Mutating an antibody Fv against a cyanobacterial toxin

Target, a toxin from Cyanophyceae: MQGYWLSEQAELDYREILAFTLEQWGVDQFNQYADLLENTFDRLVEMPALGSRRDDIKPGFYRYRVGQHYIFYRIAEETVQIARILHIRRNATATFFEGLRF

Starting Fv, with each chain numbered sequentially: VH: QVQLQQSGAELVKPGASVKLSCKASGYKFKAFFIQWVKQRPGQGLEWIGEIRPGNGSTNYNQKFKGKATLTVDTSSSTAYMQLSSLTSEDSAVYYCANKLSYIAYWGQGTTLTVSS VL: DVVMTQTPLSLPVSLGDQASISCRSSQSLLDEYGKTYLHWYLQKPGQSPKLLIYKVSKRFSGVPDRFSGSGSGTDFTLKISRVEAEDLGVYFCSQDTESPITFGGGTKLEIK

Backbone model:
Amino acid sequence: MQGYWLSEQAELDYREILAFTLEQWGVDQFNQYADLLENTFDRLVEMPALGSRRDDIKPGFYRYRVGQHYIFYRIAEETVQIARILHIRRNATATFFEGLRF
Amino acid sequence: QVQLQQSGAELVKPGASVKLSCKASGYKFKAFFIQWVKQRPGQGLEWIGEIRPGNGSTNYNQKFKGKATLTVDTSSSTAYMQLSSLTSEDSAVYYCANKLSYIAYWGQGTTLTVSS
Amino acid sequence: DVVMTQTPLSLPVSLGDQASISCRSSQSLLDEYGKTYLHWYLQKPGQSPKLLIYKVSKRFSGVPDRFSGSGSGTDFTLKISRVEAEDLGVYFCSQDTESPITFGGGTKLEIK
């Protein structure tokens, strides 16, 4: 893959997750979780098929677990396009993926 | 501890350019957007723009397009703002700050004085 | 741009008084995801601004519980239940629901 790209919504998801981590757990945990997320994005670029298919949510979408979150992504134009990053307890329905902007 | 350390006060002549720096420490530099804010007495706080450290992409307040240029050096965890074609209206304190979903931490500010 | 209007511009108080600062936006700050990015900062004399309250009502780390935020839509309030000397300075509201980020004009909390 040529790399990864976060949607506008995924960028907001990423920032909200890290803000929560910083406030609840402090800077060391924030740093560790930020690294975990970025390393996982890199892994998906190397091996895009690691995620499970979730065509039930949106055709062509995959889901991959990282820590307490799922990364939802698709593969387009040799790029991993990260659509959303949602907590594992969130009930992810098709409406979470409407109006995505990359 | 999260810290944003800004460069020292500047005294410059009208028409010149200046480059202000903001060195981050104590956190993952790429995880925050870097913000720049202008403060003049009686004018309050004005958002200049932001830069995403990971790829260098910028978003400017339209008022400051052409005036301000934001850059980063991720290897030194340092953000920069260049101000061009300086006038007395550019005399202010300039802050860098970091933002996740809100501006969380501010630098100490750099006083810029534009005087002939 | 979203205009942020603070009242009052100056708020003289005695120590121990309750203080209330209003912030009004020119349009709703509720975004399409149900989030409201309205924040409060305190700038003490000679210092940079410091975050007090984020997303309307959430206290930032280390902020005393005498500070509280409330409001919705276009109308927001910061309250200080018992003013202490360390609370004196200029309070700013800010929105970043819409680009550009905009700030209120400030409210100076000062001793009578």
């Amino acid at each position: 893959m040529q790399g990864y790209w976060l949607s506008e919504q995924a960028e907001l998801d990423y920032r909200e997750i890290l803000a929560f981590t910083l406030e609840q757990w402090g800077v060391d945990q924030f740093n560790q979780y930020a690294d975990l997320l970025e390393n996982t994005f890199d892994r998906l670029v190397e091996m895009p098929a690691l995620g499970s298919r979730r065509d039930d949510i949106k055709p062509g979408f995959y889901r991959y677990r990282v820590g307490q979150h799922y990364i939802f992504y698709r593969i387009a134009e040799e790029t991993v396009q990260i659509a959303r990053i949602l907590h594992i307890r969130r009930n992810a329905t098709a409406t979470f993926f409407e109006g995505l902007r990359f | 501890q999260v810290q944003l350390q800004q460069s020292g006060a500047e005294l410059v002549k009208p028409g010149a350019s200046v480059k202000l720096s903001c060195k981050a420490s104590g956190y993952k530099f790429k995880a925050f957007f870097i913000q720049w804010v202008k403060q003049r007495p009686g004018q309050g706080l004005e958002w200049i723009g932001e830069i995403r450290p990971g790829n260098g992409s910028t978003n400017y307040n339209q008022k400051f397009k052409g005036k301000a240029t934001l850059t980063v050096d991720t290897s030194s965890s340092t953000a920069y703002m260049q101000l061009s074609s300086l006038t007395s209206e550019d005399s202010a304190v300039y802050y860098c700050a970091n933002k996740l979903s809100y501006i969380a931490y501010w630098g100490q500010g750099t006083t810029l004085t534009v005087s002939s | 741009d979203v205009v942020m209007t603070q009242t009052p511009l100056s708020l003289p108080v005695s120590l121990g008084d309750q203080a209330s600062i209003s912030c009004r936006s020119s349009q709703s700050l509720l975004d399409e995801y149900g989030k409201t990015y309205l924040h409060w900062y305190l700038q003490k004399p000679g210092q940079s601004p410091k975050l007090l309250i984020y997303k309307v009502s959430k206290r930032f780390s280390g902020v005393p519980d005498r500070f509280s935020g409330s409001g919705s839509g276009t109308d927001f309030t910061l309250k200080i239940s018992r003013v202490e000397a360390e609370d004196l300075g200029v309070y700013f509201c800010s929105q970043d629901t819409e680009s550009p980020i905009t700030f209120g004009g400030g409210t100076k909390l000062e001793i009578k």

Nothing here comes from binding measurements; all structures and effects are predictions.

1. Heavy Y102K replaced a CDR-H3 tyrosine that lay against target A19 and hydrogen-bonded to target E23. In predicted binding, the variant was impaired relative to the starting design, which remained the reference. The lysine could not be placed reliably. A positive charge near E23 sounds attractive, but a flexible chain may be a poor substitute for a ring that covers surface while holding a hydroxyl in position.

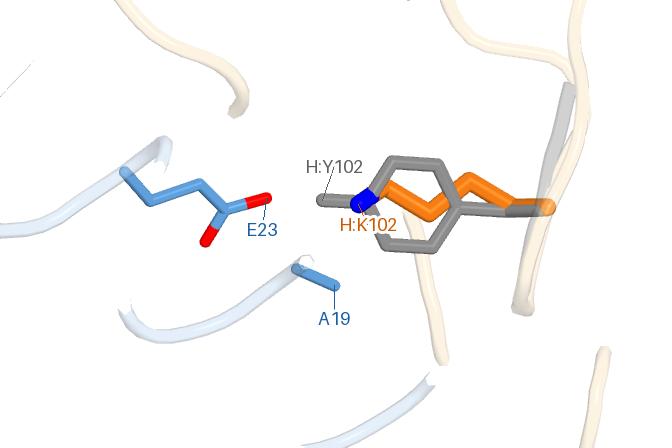
Heavy Y102K laid onto the earlier pose near target A19 and E23, with the old side chain gray, the new one orange and target residues blue. Here and below, any dashes link polar atoms that lie close in one sampled model; some don't hold up in repeat predictions, and the text doesn't count them.

2. Heavy L100F changed a CDR-H3 leucine nestled against target L18, A19 and F30. With it introduced, predicted affinity fell, and the reference stood. No trustworthy pose emerged, but a rigid ring may simply be too bulky for this hydrophobic patch.

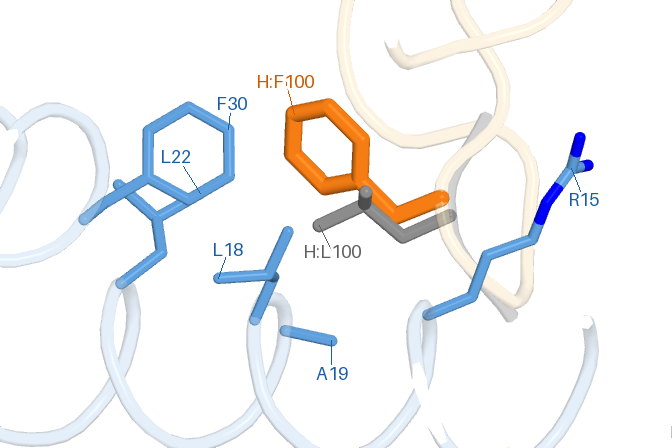
Heavy L100F with target R15, L18, A19, L22 and F30.

3. Heavy Y105F removed the hydroxyl from a CDR-H3 residue that only grazed target L22. It appeared to have no real effect on predicted binding and was not kept. The phenylalanine sat more firmly against L22, but the hydroxyl probably mattered little either way.

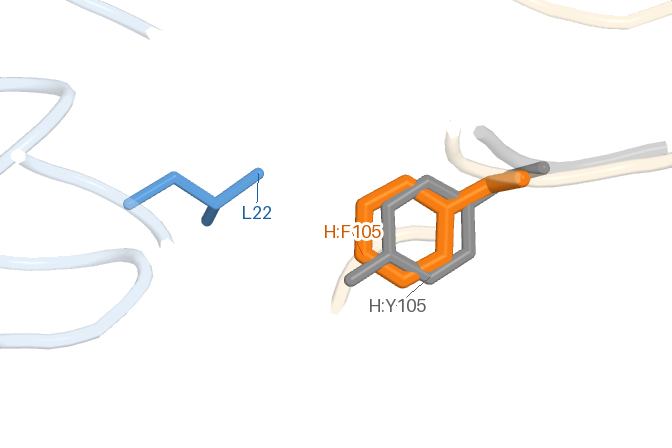
Heavy Y105F beside target L22.

4. Light Y37F/E98H altered a CDR-L1 tyrosine hydrogen-bonded to target E16 and a CDR-L3 glutamate with no persistent target contact. The predicted binding outlook was positive, and this became the reference. F37 only brushed E16, and H98 made no lasting contact. Salt bridges appeared from light K35 to target E16, heavy E50 to target R15 and heavy R52 to target E38, while heavy K28 lost its bridge to E38. Lysine may have suited E16 better than the hydroxyl, or removing a negative charge may have helped against this acidic face; the two mutations were not tested separately.

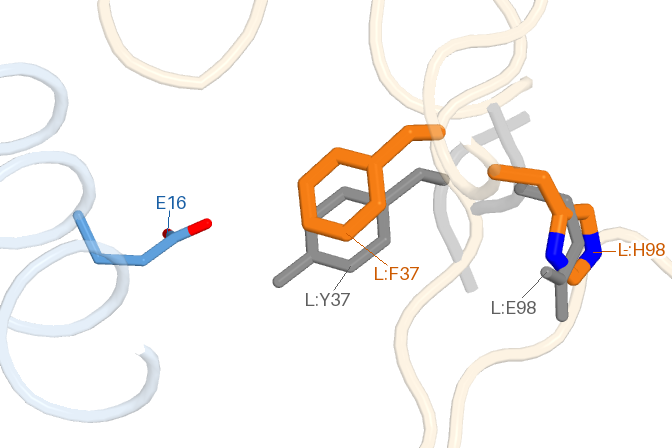
Light Y37F/E98H with target E16.

5. Heavy I103L moved the branch point of a CDR-H3 side chain that had no stable contact with the target. Following the mutation, the complex showed impaired predicted binding, so it was dropped. The pose was uncertain, and the contacts offered no explanation.

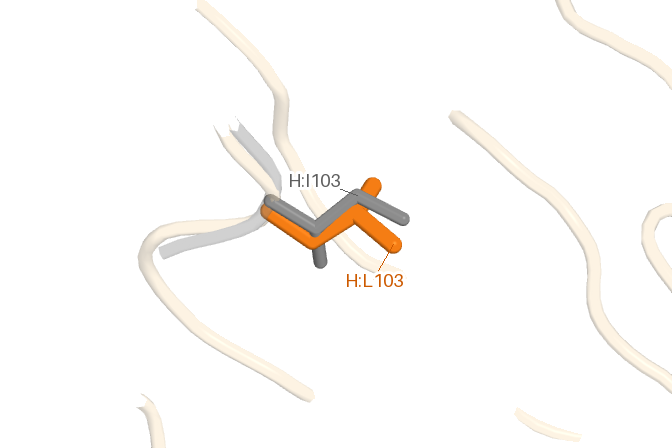
Heavy I103L, with no target residue close enough to draw.

6. Heavy R52T/S57D changed two CDR-H2 residues: R52 formed salt bridges with target E11 and E38, and S57 rested against target W5. The variant's predicted binding was severely impaired, and it was discarded. No dependable pose was found. Removing a positive charge and adding a negative one near target glutamates was plausibly unfavorable, though either mutation could have dominated.

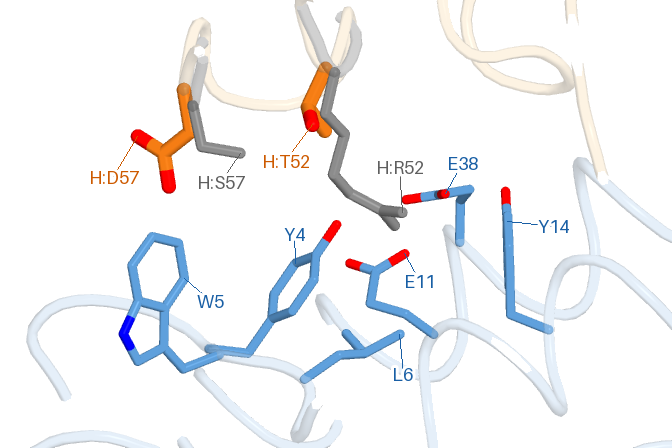
Heavy R52T/S57D laid onto the earlier pose, with target residues including W5, E11 and E38.

7. Heavy K28G/F32V shortened two CDR-H1 residues. K28 lay along target N31, A34 and D35, with a backbone hydrogen bond to N31 and a salt bridge to D35, while F32 touched target F30. With the pair introduced, predicted affinity dropped, leaving the reference in place. The new arrangement was unclear, but glycine cannot form the salt bridge and valine offers less surface than a ring, so both could have contributed.

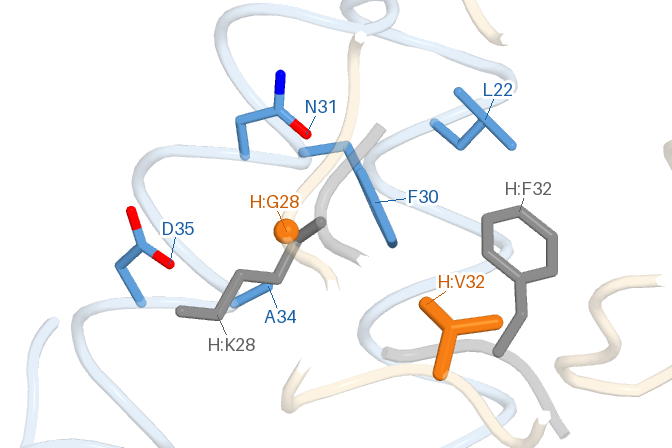
Heavy K28G/F32V with target L22, F30, N31, A34 and D35.

8. Heavy L100I with light Y33W changed the leucine on target L18, A19 and F30 and a CDR-L1 tyrosine that just reached target Q9. The combination appeared to impair predicted binding and was not kept. It gave no reliable pose. Isoleucine's earlier branch may have fitted the patch poorly, but the bulkier tryptophan could also have been responsible.

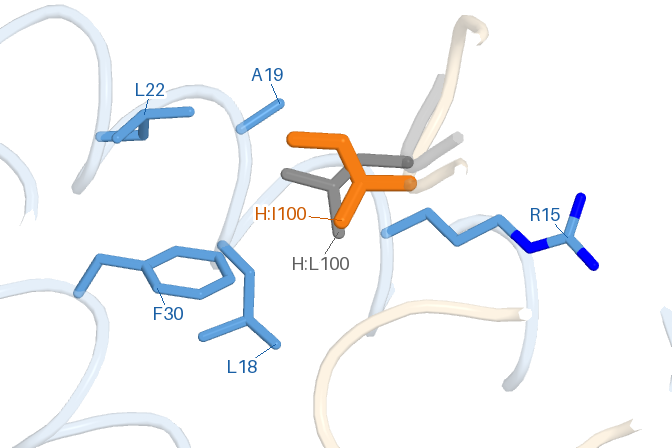
Heavy L100I with target R15, L18, A19, L22 and F30.

9. Heavy A31L enlarged a CDR-H1 alanine that touched target F30. The computed outlook for binding was positive, making this the reference. Leucine kept F30 and also reached target Y14, while heavy V2 and Y105 settled against target L22. The salt bridges from heavy E50 to target R15 and heavy R52 to target E38 disappeared. Filling hydrophobic space that alanine had left open probably outweighed those losses.

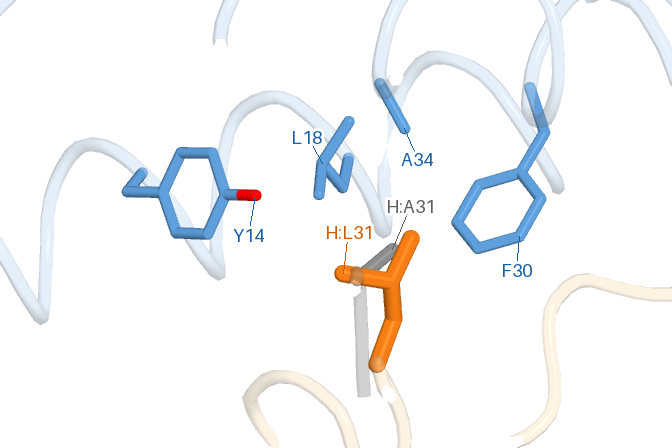
Heavy A31L with target Y14, L18, F30 and A34.

10. Heavy Y27V shrank a CDR-H1 tyrosine that made only glancing contact with target V27, F30 and N31. Following the mutation, the complex showed improved predicted binding and became the reference. The valine fitted against target V27 and F30, and heavy Y102 regained its hydrogen bond to target E23. A compact side chain likely let the loop sit closer.

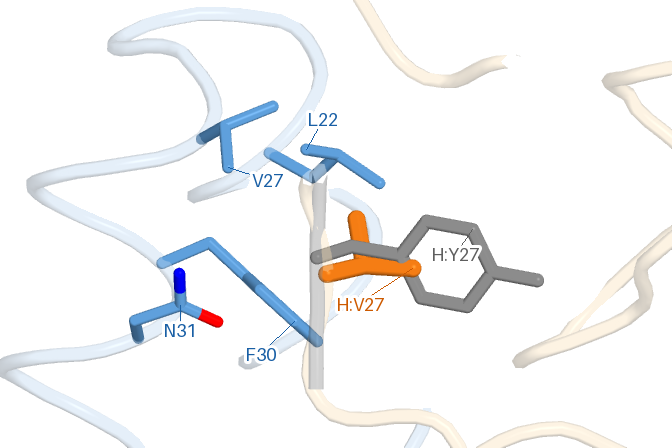
Heavy Y27V with target L22, V27, F30 and N31.

11. Heavy I103L/A104M changed neighboring CDR-H3 residues, neither in regular contact with the target. The variant's predicted binding was improved, and both mutations were carried forward. L103 now met target A19 and L22, while M104 made no lasting contact. Heavy L100 and S101 gained contact with target R15, and heavy Y102 with target E16. Heavy R52 lost its bridge to target E11 but also its unfavorable closeness to R15. Since I103L alone had fared worse in design 5, its value may depend on M104, on the intervening CDR-H1 mutations, or on both.

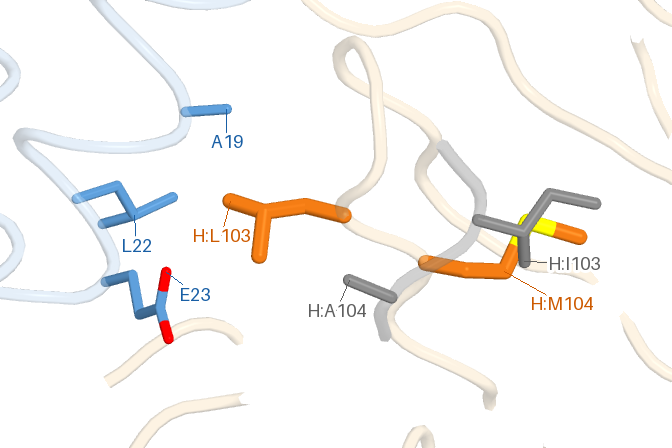
Heavy I103L/A104M with target A19, L22 and E23, the old binder laid onto the new pose.

12. Heavy Y102M replaced the tyrosine that by now lay against target E16 and A19 and hydrogen-bonded to E23 and the F20 backbone. With it introduced, predicted affinity fell sharply, and the reference held. Methionine only skimmed E16 and A19, and heavy S101 and L103 lost contact with target E16 and L22, respectively. As with lysine, the missing ring and hydroxyl were the likely cause.

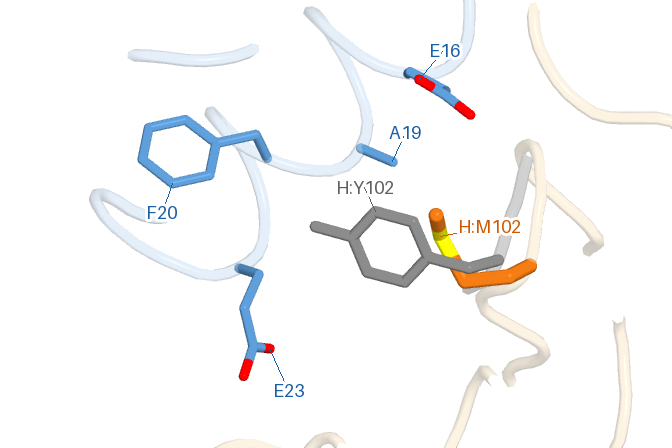
Heavy Y102M with target E16, A19, F20 and E23.

13. Heavy S101F with light Y33D changed a CDR-H3 serine against target R15 and E16 and a tyrosine that hydrogen-bonded to target E8 and touched Q9 and L12. The pair appeared to impair predicted binding heavily and was discarded. F101 still contacted R15 and E16, but D33 kept only a faint touch on Q9, and heavy Y102 lost its hold on target E16 and the F20 backbone. Phenylalanine may have crowded CDR-H3, and aspartate may have been repelled by E8.

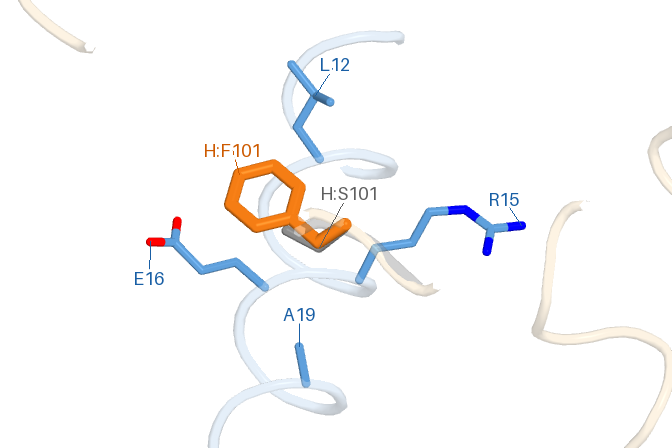
Heavy S101F with target L12, R15, E16 and A19.

14. Heavy L100M/S101K changed the leucine against target R15, L18, A19 and F30 and the serine against R15 and E16. The predicted binding outlook was strongly negative, so neither was kept. Both new residues touched the same partners, yet heavy Y102 lost its hydrogen bonds to target E23 and the F20 backbone. The longer side chains may have shifted the loop, and the lysine sat beside positively charged R15 without forming a salt bridge to E16.

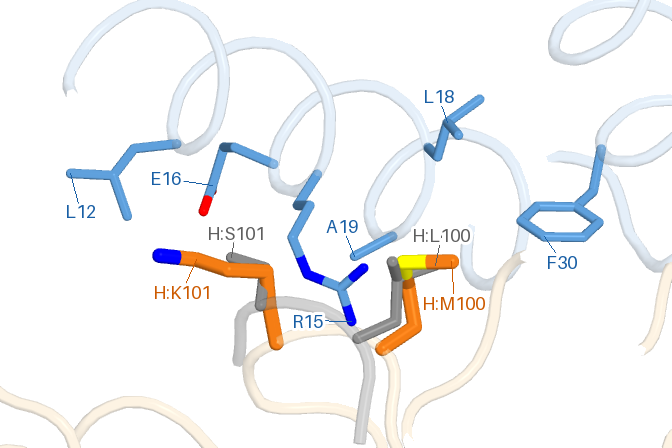
Heavy L100M/S101K with target L12, R15, E16, L18, A19 and F30.

15. Heavy L100S with light F60H changed the same leucine and a CDR-L2 phenylalanine resting on target E23. Following these mutations, the complex showed greatly impaired predicted binding, and the reference was unchanged. S100 hydrogen-bonded to the target R15 backbone but gave up L18, A19 and F30, while H60 stayed on E23 and added a hydrogen bond. The polar gains probably could not repay the lost hydrophobic contact, although the histidine's own effect was not isolated.

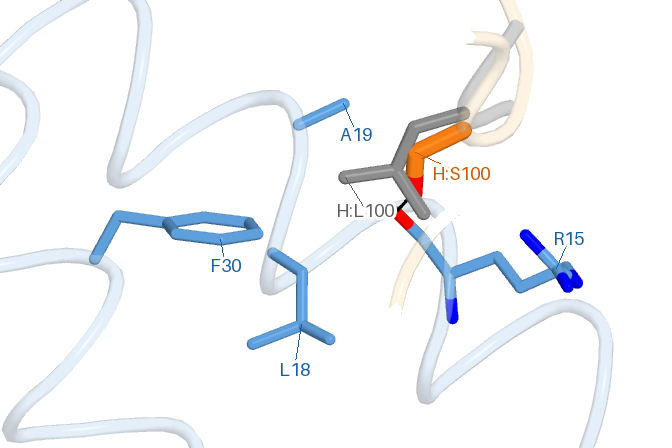
Heavy L100S with target R15, L18, A19 and F30.

16. Heavy L31I swapped a leucine that touched target F30 and made a backbone hydrogen bond to target R15. The variant's predicted binding was essentially unchanged, so leucine stayed. Isoleucine kept both interactions and added contact with target L18, suggesting that this site accepts either branching pattern.

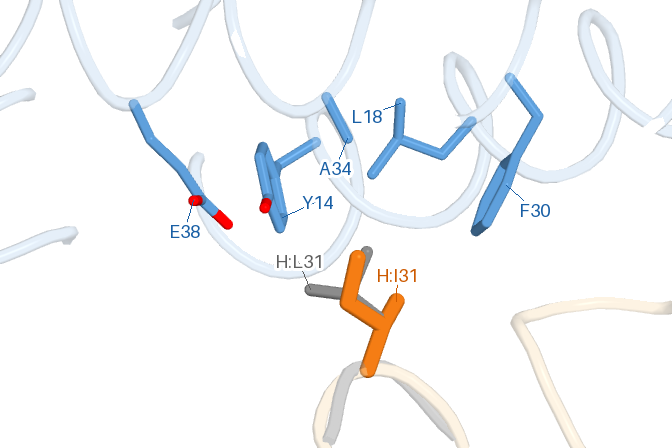
Heavy L31I with target Y14, L18, F30, A34 and E38.

The best design overall was design 11, carrying heavy Y27V/A31L/I103L/A104M and light Y37F/E98H. Its modelled interface was confident, and it was predicted to bind far better than the starting Fv.

Final sequence: VH: QVQLQQSGAELVKPGASVKLSCKASGVKFKLFFIQWVKQRPGQGLEWIGEIRPGNGSTNYNQKFKGKATLTVDTSSSTAYMQLSSLTSEDSAVYYCANKLSYLMYWGQGTTLTVSS VL: DVVMTQTPLSLPVSLGDQASISCRSSQSLLDEYGKTFLHWYLQKPGQSPKLLIYKVSKRFSGVPDRFSGSGSGTDFTLKISRVEAEDLGVYFCSQDTHSPITFGGGTKLEIK

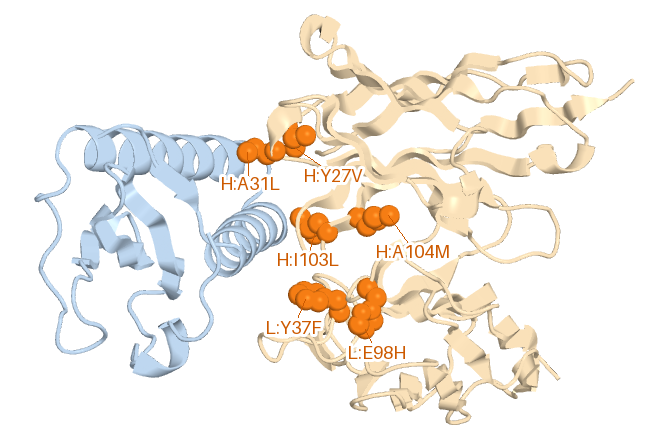
The final complex, with the target pale blue, the binder pale orange and side chains that differ from the start as orange spheres.

For this target, the predictions favored well-fitted hydrophobic cover over the helical patch of L18, A19, L22, V27 and F30. That meant valine at heavy 27, leucine or isoleucine at heavy 31 and leucine at heavy 100, supported by heavy F32 and by heavy L103 in the company of M104. Heavy 102 did best as tyrosine, with its ring on target A19 and hydrogen bonds to target E23 and the F20 backbone. Around this core, the target's acidic residues were met by complementary groups: heavy K28 at D35, light K35 and K55 at E16, and light Y33 at E8.

The predictions argued against replacing heavy L100 or Y102. On evidence from paired mutations only, they also disfavored enlarging heavy S101, trimming heavy K28 and F32, and making CDR-H2 or light 33 more negative. An extra contact or hydrogen bond did not by itself make a design better, so they favored changes that improved the fit while leaving the CDR-H3 interactions intact.